Nanobody design against a DUF4258 domain-containing protein

A tryptophan on a beta strand was the most distinctive residue of this site on a DUF4258 domain-containing protein. Near it lay hydrophobic strand residues, an acidic turn and a loop bearing two histidines. All structures and binding effects here were computed rather than measured, and they may be mistaken.

Target sequence: MDRGFRKVRRDLINALQDGNYLHAARGSIEVKNLLATGEVSAGHLIEVIGAYKGQDHSCSAHHSVPGIAVHVLKKAGWYIKFYFIEPDVWFISVHR

Starting nanobody: QVQLVESGGGLVQAGGSLRLSCAASGFTFPINSMAWYRQAPGKEREWVAAIIPENGRTRYADSVKGRFTISRDNAKNTVYLQMNSLKPEDTAVYYCNVFQVITSDDINPYWGQGTQVTVSA

Backbone model:
Amino acid sequence: MDRGFRKVRRDLINALQDGNYLHAARGSIEVKNLLATGEVSAGHLIEVIGAYKGQDHSCSAHHSVPGIAVHVLKKAGWYIKFYFIEPDVWFISVHR
Amino acid sequence: QVQLVESGGGLVQAGGSLRLSCAASGFTFPINSMAWYRQAPGKEREWVAAIIPENGRTRYADSVKGRFTISRDNAKNTVYLQMNSLKPEDTAVYYCNVFQVITSDDINPYWGQGTQVTVSA
Repeated sequence: MDRGFRKVRRDLINALQDGNYLHAARGSIEVKNLLATGEVSAGHLIEVIGAYKGQDHSCSAHHSVPGIAVHVLKKAGWYIKFYFIEPDVWFISVHR
Repeated sequence: QVQLVESGGGLVQAGGSLRLSCAASGFTFPINSMAWYRQAPGKEREWVAAIIPENGRTRYADSVKGRFTISRDNAKNTVYLQMNSLKPEDTAVYYCNVFQVITSDDINPYWGQGTQVTVSA
């Protein structure tokens, strides 16, 4: 884990504000990504994420690329899963 | 088959300039991110700059903003790092890095061999 929660939250919010994010498909499962479908706006997600604390965040190594950390934010029914590949955030999951 | 070939490193006096190149070949899918990292002796590898090939958007580490410029020649599939106003603190092996993201589970990082940059006082 090479980022603390506060940096992760800041980088994620900045990426959402600036449009510096992409979406990674998850094989045979239909995309559970409300940001990608447009059902949730970046602005709405920023508001949701803004209330999160360190206890709402977990981080683990990507199963095939150990140098990439996979982040999960869970609170208030939301599930948000993503990783960083500079200069962007890559969303895997965004759903309730 | 996939190759990243770095060049342009060398010895230069403080205040001088160097231009690094990274030629990418052998890729069967689009490259999603191209970046430069550096590693000084006894230190962890650190990110320096990145470019998105599709749209040319760039980002820089704070320590190099205003001095370094990353750019890409799409026709040559080559990324450059123009390094101006070099300081002894910029001394490091510079690595080209490329990522392809096919799916969330299928991520392909590639690294060059590195090129030495030495900045003398």

Residues were numbered sequentially along each chain, without an antibody numbering scheme. Every mutation was in the nanobody, and each step began from the working design, the best found up to then.

Step 1 combined R59S, F99D and S104I. In CDR2, R59 had rested on target P87. In CDR3, F99 had covered target I68 and I85, while S104 had touched I92 and made backbone hydrogen bonds with A25 and H62. Predicted affinity fell, and the variant could not be placed reliably. A charge against hydrophobic residues and extra bulk at 104 were both plausible causes.

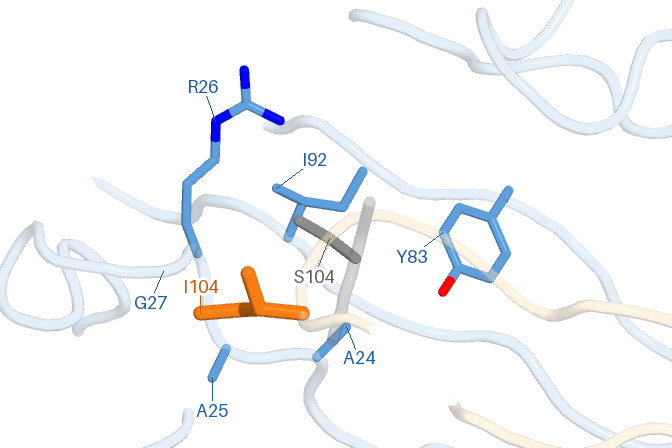
S104I overlaid on the earlier pose near target A24, A25 and I92, with the old side chain gray, the new one orange and target residues blue. Dashes in these pictures mark polar contacts in a single prediction; the text follows the consensus of the predictions, so the two can differ.

Step 2 tried S33R, I102L and S104A. S33 in CDR1 had only grazed target I85 and E86, I102 had no lasting contact, and S104 lay against A25, H62 and I92. The variant outperformed in silico and became the working design. R33 lay on I85 and W90 and hydrogen-bonded to the E86 backbone, A104 made only light contacts, and L102 stayed free. Nanobody Y37 also gained a hydrogen bond to E86, though a few contacts elsewhere lapsed. Arginine's long stem and polar tip seemed suited to this mixed surface, but its contribution was not isolated.

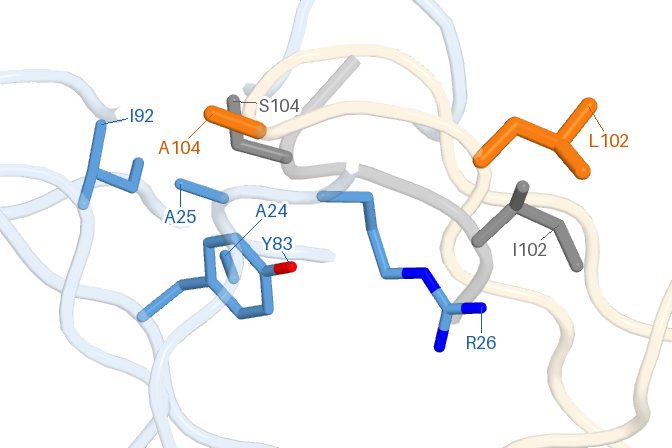
S104A and I102L, shown with target A24, A25, R26 and I92.

Step 3 paired R33N with I107W. R33 had bridged target I85, E86 and W90, and I107 in CDR3 had nestled against H62, V65 and Y83. Predicted affinity decreased sharply, and no dependable complex emerged. Asparagine probably lacked the reach of arginine, and tryptophan may have been too large for the space at 107.

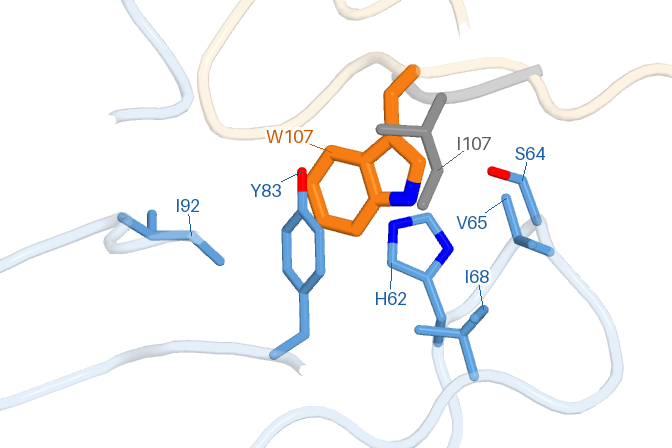
I107W among target H62, V65, I68 and Y83.

Step 4 made R33Y, D105Q and D106S. Beyond the contacts of R33 with I85, E86 and W90, D105 had formed backbone hydrogen bonds with target H62 and H63, and D106 had brushed H62 and S64. This was a far poorer predicted binder, with an uncertain binding mode. A rigid ring may have been unable to copy arginine's flexible reach, although the CDR3 mutations could also have been responsible.

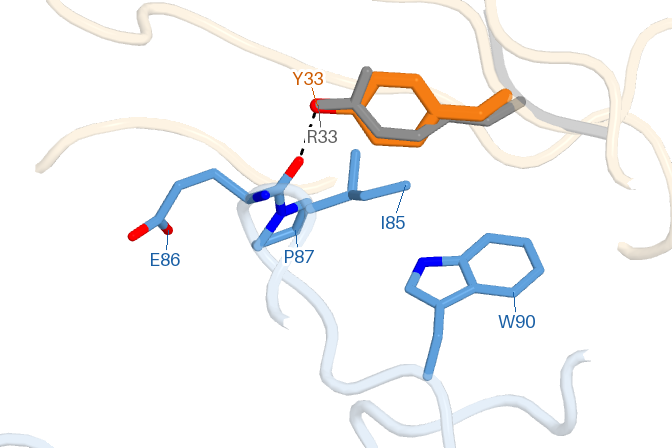
R33Y beside target I85, E86, P87 and W90.

Step 5 brought N32G, R59Y and F99L. N32 had leaned on target W90, and F99 on I68 and I85. R59 by then hydrogen-bonded to G19 and N20, lay on P87 and formed a salt bridge with D88. The set was predicted to be very harmful, and its pose was unresolved. Tyrosine could not supply the salt bridge, and the two smaller residues presumably covered less of the target.

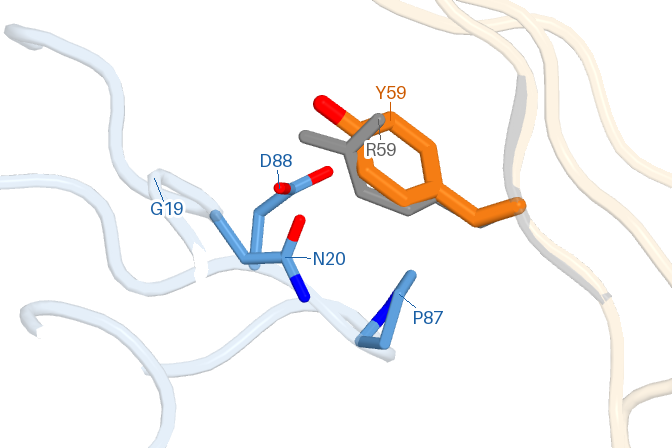
R59Y laid onto the earlier pose, with target G19, N20, P87 and D88.

Step 6 restored two serines through R33S and A104S and added N108G. R33 had spanned target I85, E86 and W90, A104 had sat lightly near A24, A25, Y83 and I92, and N108 had no steady partner. Predicted affinity fell steeply, leaving no trustworthy pose. This suggested that the gain in step 2 depended on position 33 or 104, though glycine might also have loosened CDR3.

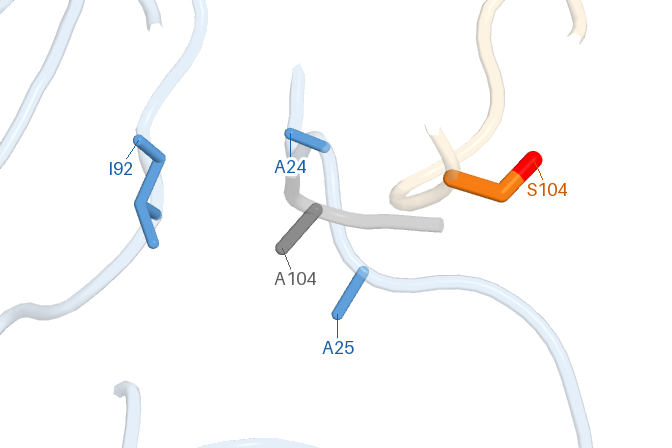
A104S superimposed on the earlier pose near target A24, A25 and I92.

Step 7 introduced A50D, D105E and D106G. A50 in CDR2 had just reached target E86 and P87, while the two aspartates had lain along the H62 to S64 loop. The variant underperformed badly in silico and found no convincing position. A new carboxylate near E86 may have been repelled, and the other mutations may have reshaped CDR3.

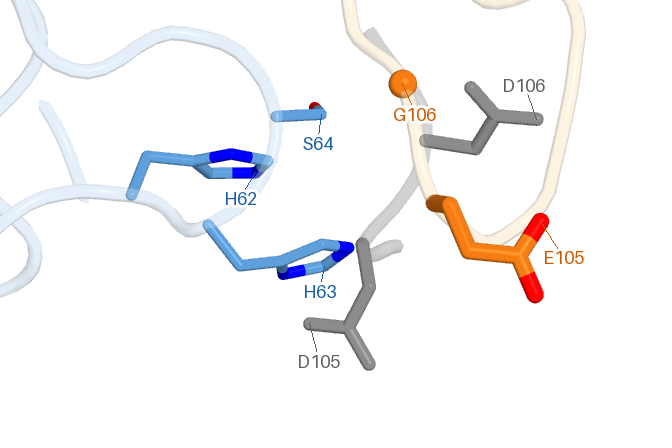
D105E and D106G overlaid on the earlier pose beside target H62, H63 and S64.

Step 8 tested R33K, T103S and A104P. R33 had engaged target I85, E86 and W90, T103 had skimmed A24 and R26, and A104 had loosely faced A24, A25, Y83 and I92. Predicted affinity decreased. K33 retained I85 and the E86 backbone bond but lost W90, and the bond from nanobody Y37 to E86 disappeared. S103 still grazed A24, and P104 pressed on I92. Lysine apparently reproduced only part of arginine's role, though proline could also have strained the loop.

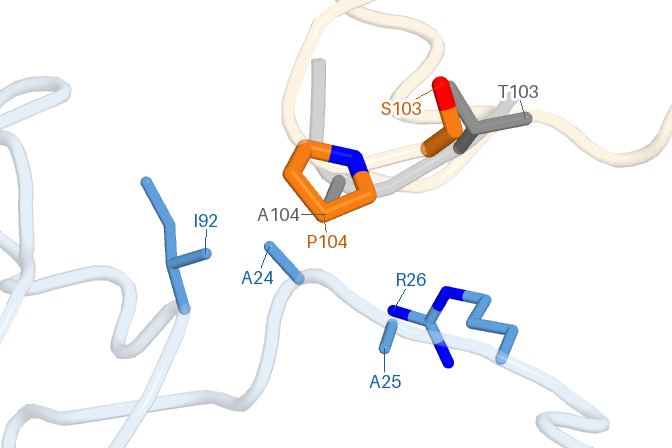
A104P and T103S near target A24, A25, R26 and I92.

Step 9 combined R57G, R59G and D105N. R57 in CDR2 had hydrogen-bonded to the backbone of target G19, R59 had engaged G19, N20, P87 and D88, and D105 had bonded to H62 and H63. The result was a much poorer predicted binder with no settled pose. Removing both arginines likely stripped a polar network, so little could be concluded about the conservative D105N.

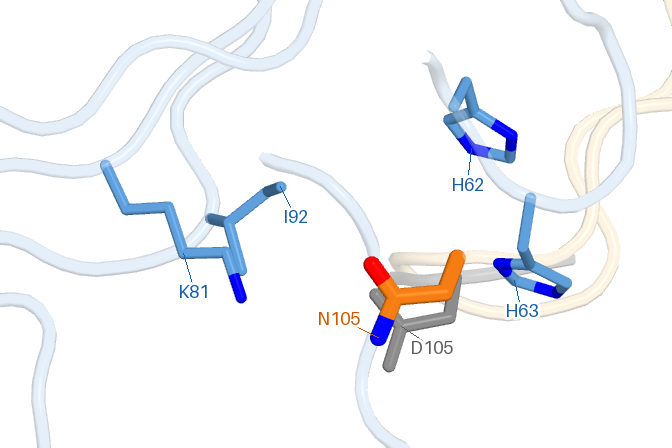
D105N with target H62, H63, K81 and I92.

Step 10 altered CDR3 with F99P, A104T and D105S. F99 had covered target I68 and I85, A104 had lain near A25 and I92, and D105 had held H62 and H63. Predicted affinity dropped heavily, and the docking was ambiguous. Proline removed an aromatic ring and a backbone NH, while branched threonine may have crowded position 104.

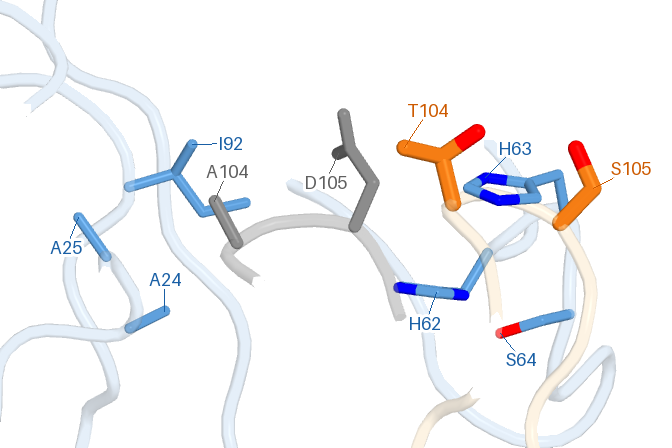
A104T and D105S laid onto the earlier pose, with target A24, A25, H62, H63 and I92.

Step 11 paired R33M with P109S. R33 had contacted target I85, E86 and W90, and P109 in CDR3 had rested on V65. The pair was predicted to be strongly harmful, and no reliable complex formed. Methionine offered length without a hydrogen-bond donor, and serine offered little nonpolar surface to V65, so either could have contributed.

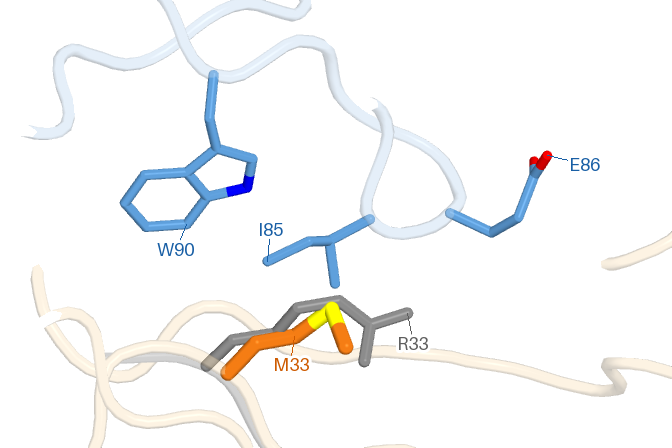
R33M next to target I85, E86 and W90.

Step 12 installed tyrosines through R57Y and I107Y. R57 had bonded to the target G19 backbone, and I107 had fitted against H62, V65 and Y83. The variant underperformed by a wide margin in silico, without a clear pose. Together with step 3, this hinted that aromatic rings fitted poorly at 107, although each came with the loss of an arginine.

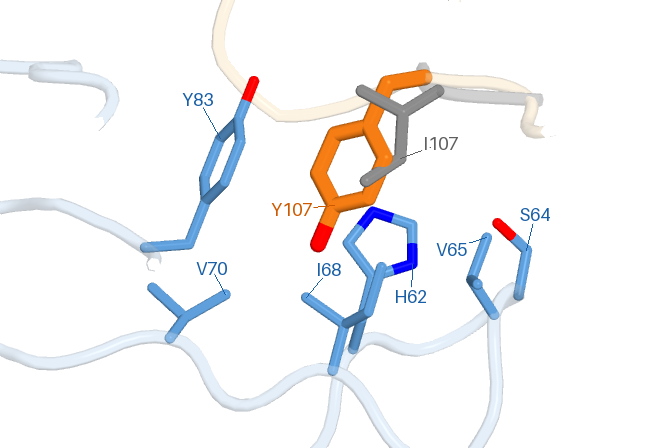
I107Y among target H62, V65, I68 and Y83.

Step 13 made R59T, V101I and I107T. R59 had tied target N20 to the P87 and D88 turn, V101 in CDR3 had lain on A24 and W90, and I107 on H62, V65 and Y83. Predicted affinity fell a long way, and the placement became doubtful. The threonines probably gave up a salt bridge and hydrophobic contact, obscuring any effect of the extra carbon at 101.

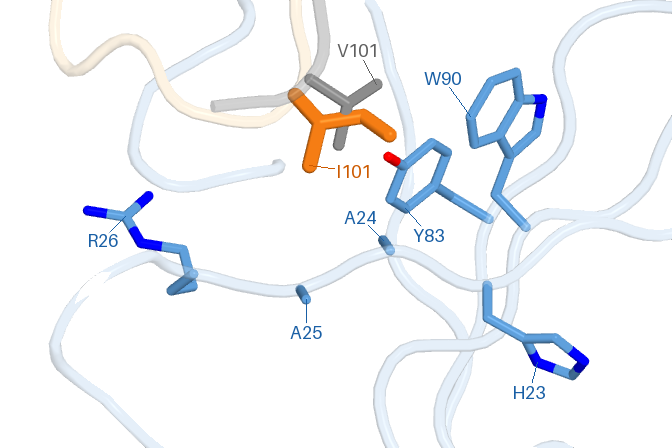
V101I near target A24, A25, Y83 and W90.

Step 14 tried L102E with I107T. L102 had no regular partner, whereas I107 had touched target H62, V65 and Y83. This was a poorer predicted binder. E102 remained free, and T107 merely brushed S64. Nanobody F99 also lost I68, and D105 lost its bond to H62. The smaller, polar threonine was the likelier cause, since the lost contacts clustered around it.

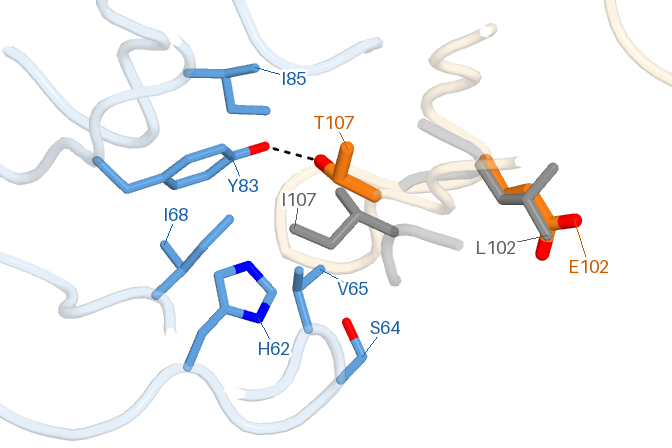
I107T and L102E, shown with target H62, S64, V65 and Y83.

Step 15 combined D106N and P109L. D106 had lightly touched target H62 and S64, and P109 had sat on V65. Predicted affinity rose greatly, and the variant became the working design. N106 kept the same faint contacts, while L109 covered both V65 and I68. Nanobody F99 exchanged I68 for Y83 and W90, and the bond from D105 to H62 lapsed. Leucine seemed to fill out the hydrophobic cluster and let F99 shift, although removing the charge at 106 may also have helped.

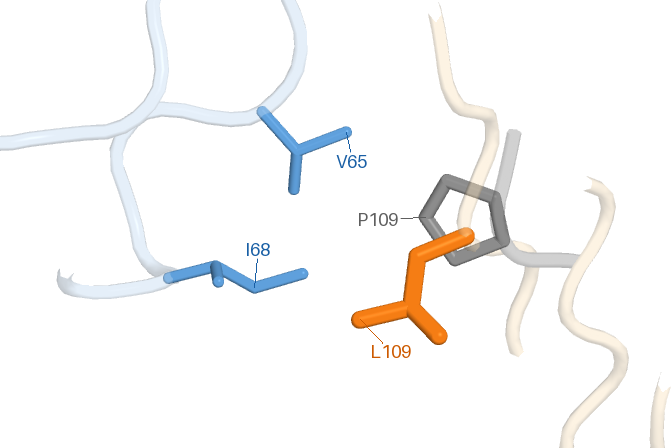
P109L beside target V65 and I68.

Step 16 introduced N32W, R59L and L109F. N32 had touched target W90, R59 had engaged N20, P87 and D88, and L109 had covered V65 and I68. Predicted affinity decreased steeply. W32 added R26 and F109 added I85, but L59 retained only P87. Nanobody R57 moved from G19 to D88, and I52 lost L22. The added nonpolar contact apparently did not repay the disturbed CDR2 network, though the larger rings may themselves have fitted poorly.

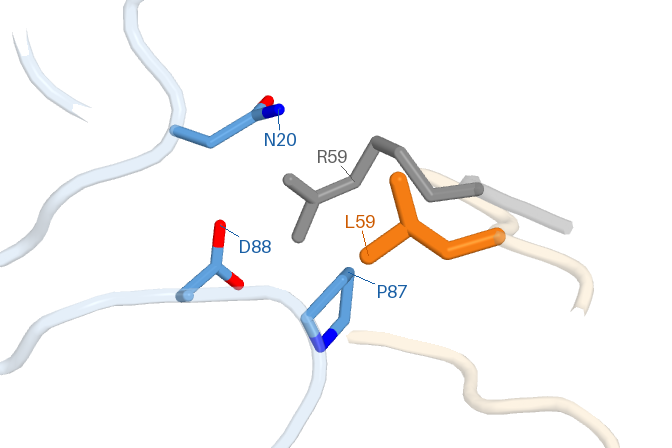
R59L with target N20, P87 and D88.

Step 17 tested E54S, N55I and N108D. E54 and N55 in CDR2 had no persistent contacts, and N108 had grazed target V65. The set was predicted to be harmless but no real help, so the working design stood. The new residues were equally peripheral, which probably explained the tolerance. Some neighboring contacts shifted, with R57 taking over the D88 salt bridge from R59.

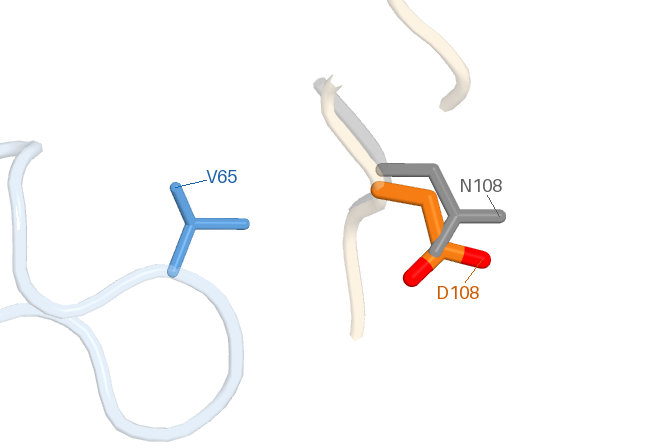
N108D beside target V65.

The best design came from step 15 and carried S33R, I102L, S104A, D106N and P109L. It was a far better predicted binder than the start, with a confidently modelled interface.

Final nanobody: QVQLVESGGGLVQAGGSLRLSCAASGFTFPINRMAWYRQAPGKEREWVAAIIPENGRTRYADSVKGRFTISRDNAKNTVYLQMNSLKPEDTAVYYCNVFQVLTADNINLYWGQGTQVTVSA

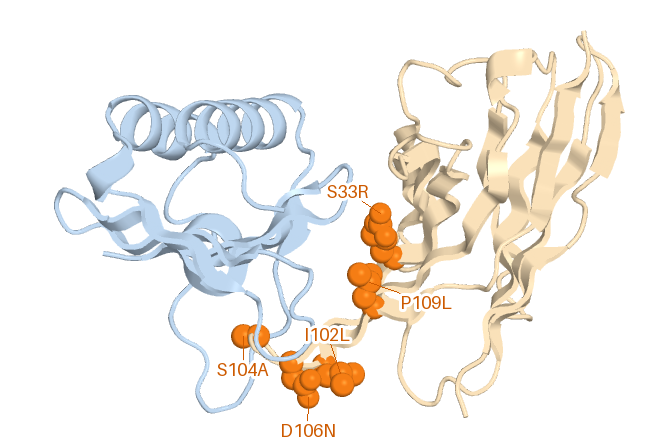
The whole final complex, with the target pale blue, the nanobody pale orange and side chains that differ from the start as orange spheres.

The predictions favored a binder that served both a hydrophobic patch and its polar rim. For the patch formed by target V65, I68, Y83, I85 and W90, they favored phenylalanine at nanobody position 99, valine at 101, isoleucine at 107 and leucine at 109. At the rim they favored arginine at 33, reaching I85 and the E86 backbone alongside Y37, and arginines at 57 and 59 for G19, N20 and D88. Alanine at 104 and aspartate at 105 accompanied backbone bonds to target A25 and H63, while 54, 55 and 108 appeared tolerant.

The predictions argued against replacing those arginines, enlarging 104, putting aromatic or polar residues at 107, or adding acids at 50 or 99. Because mutations always came in groups, each single-position preference remained an inference.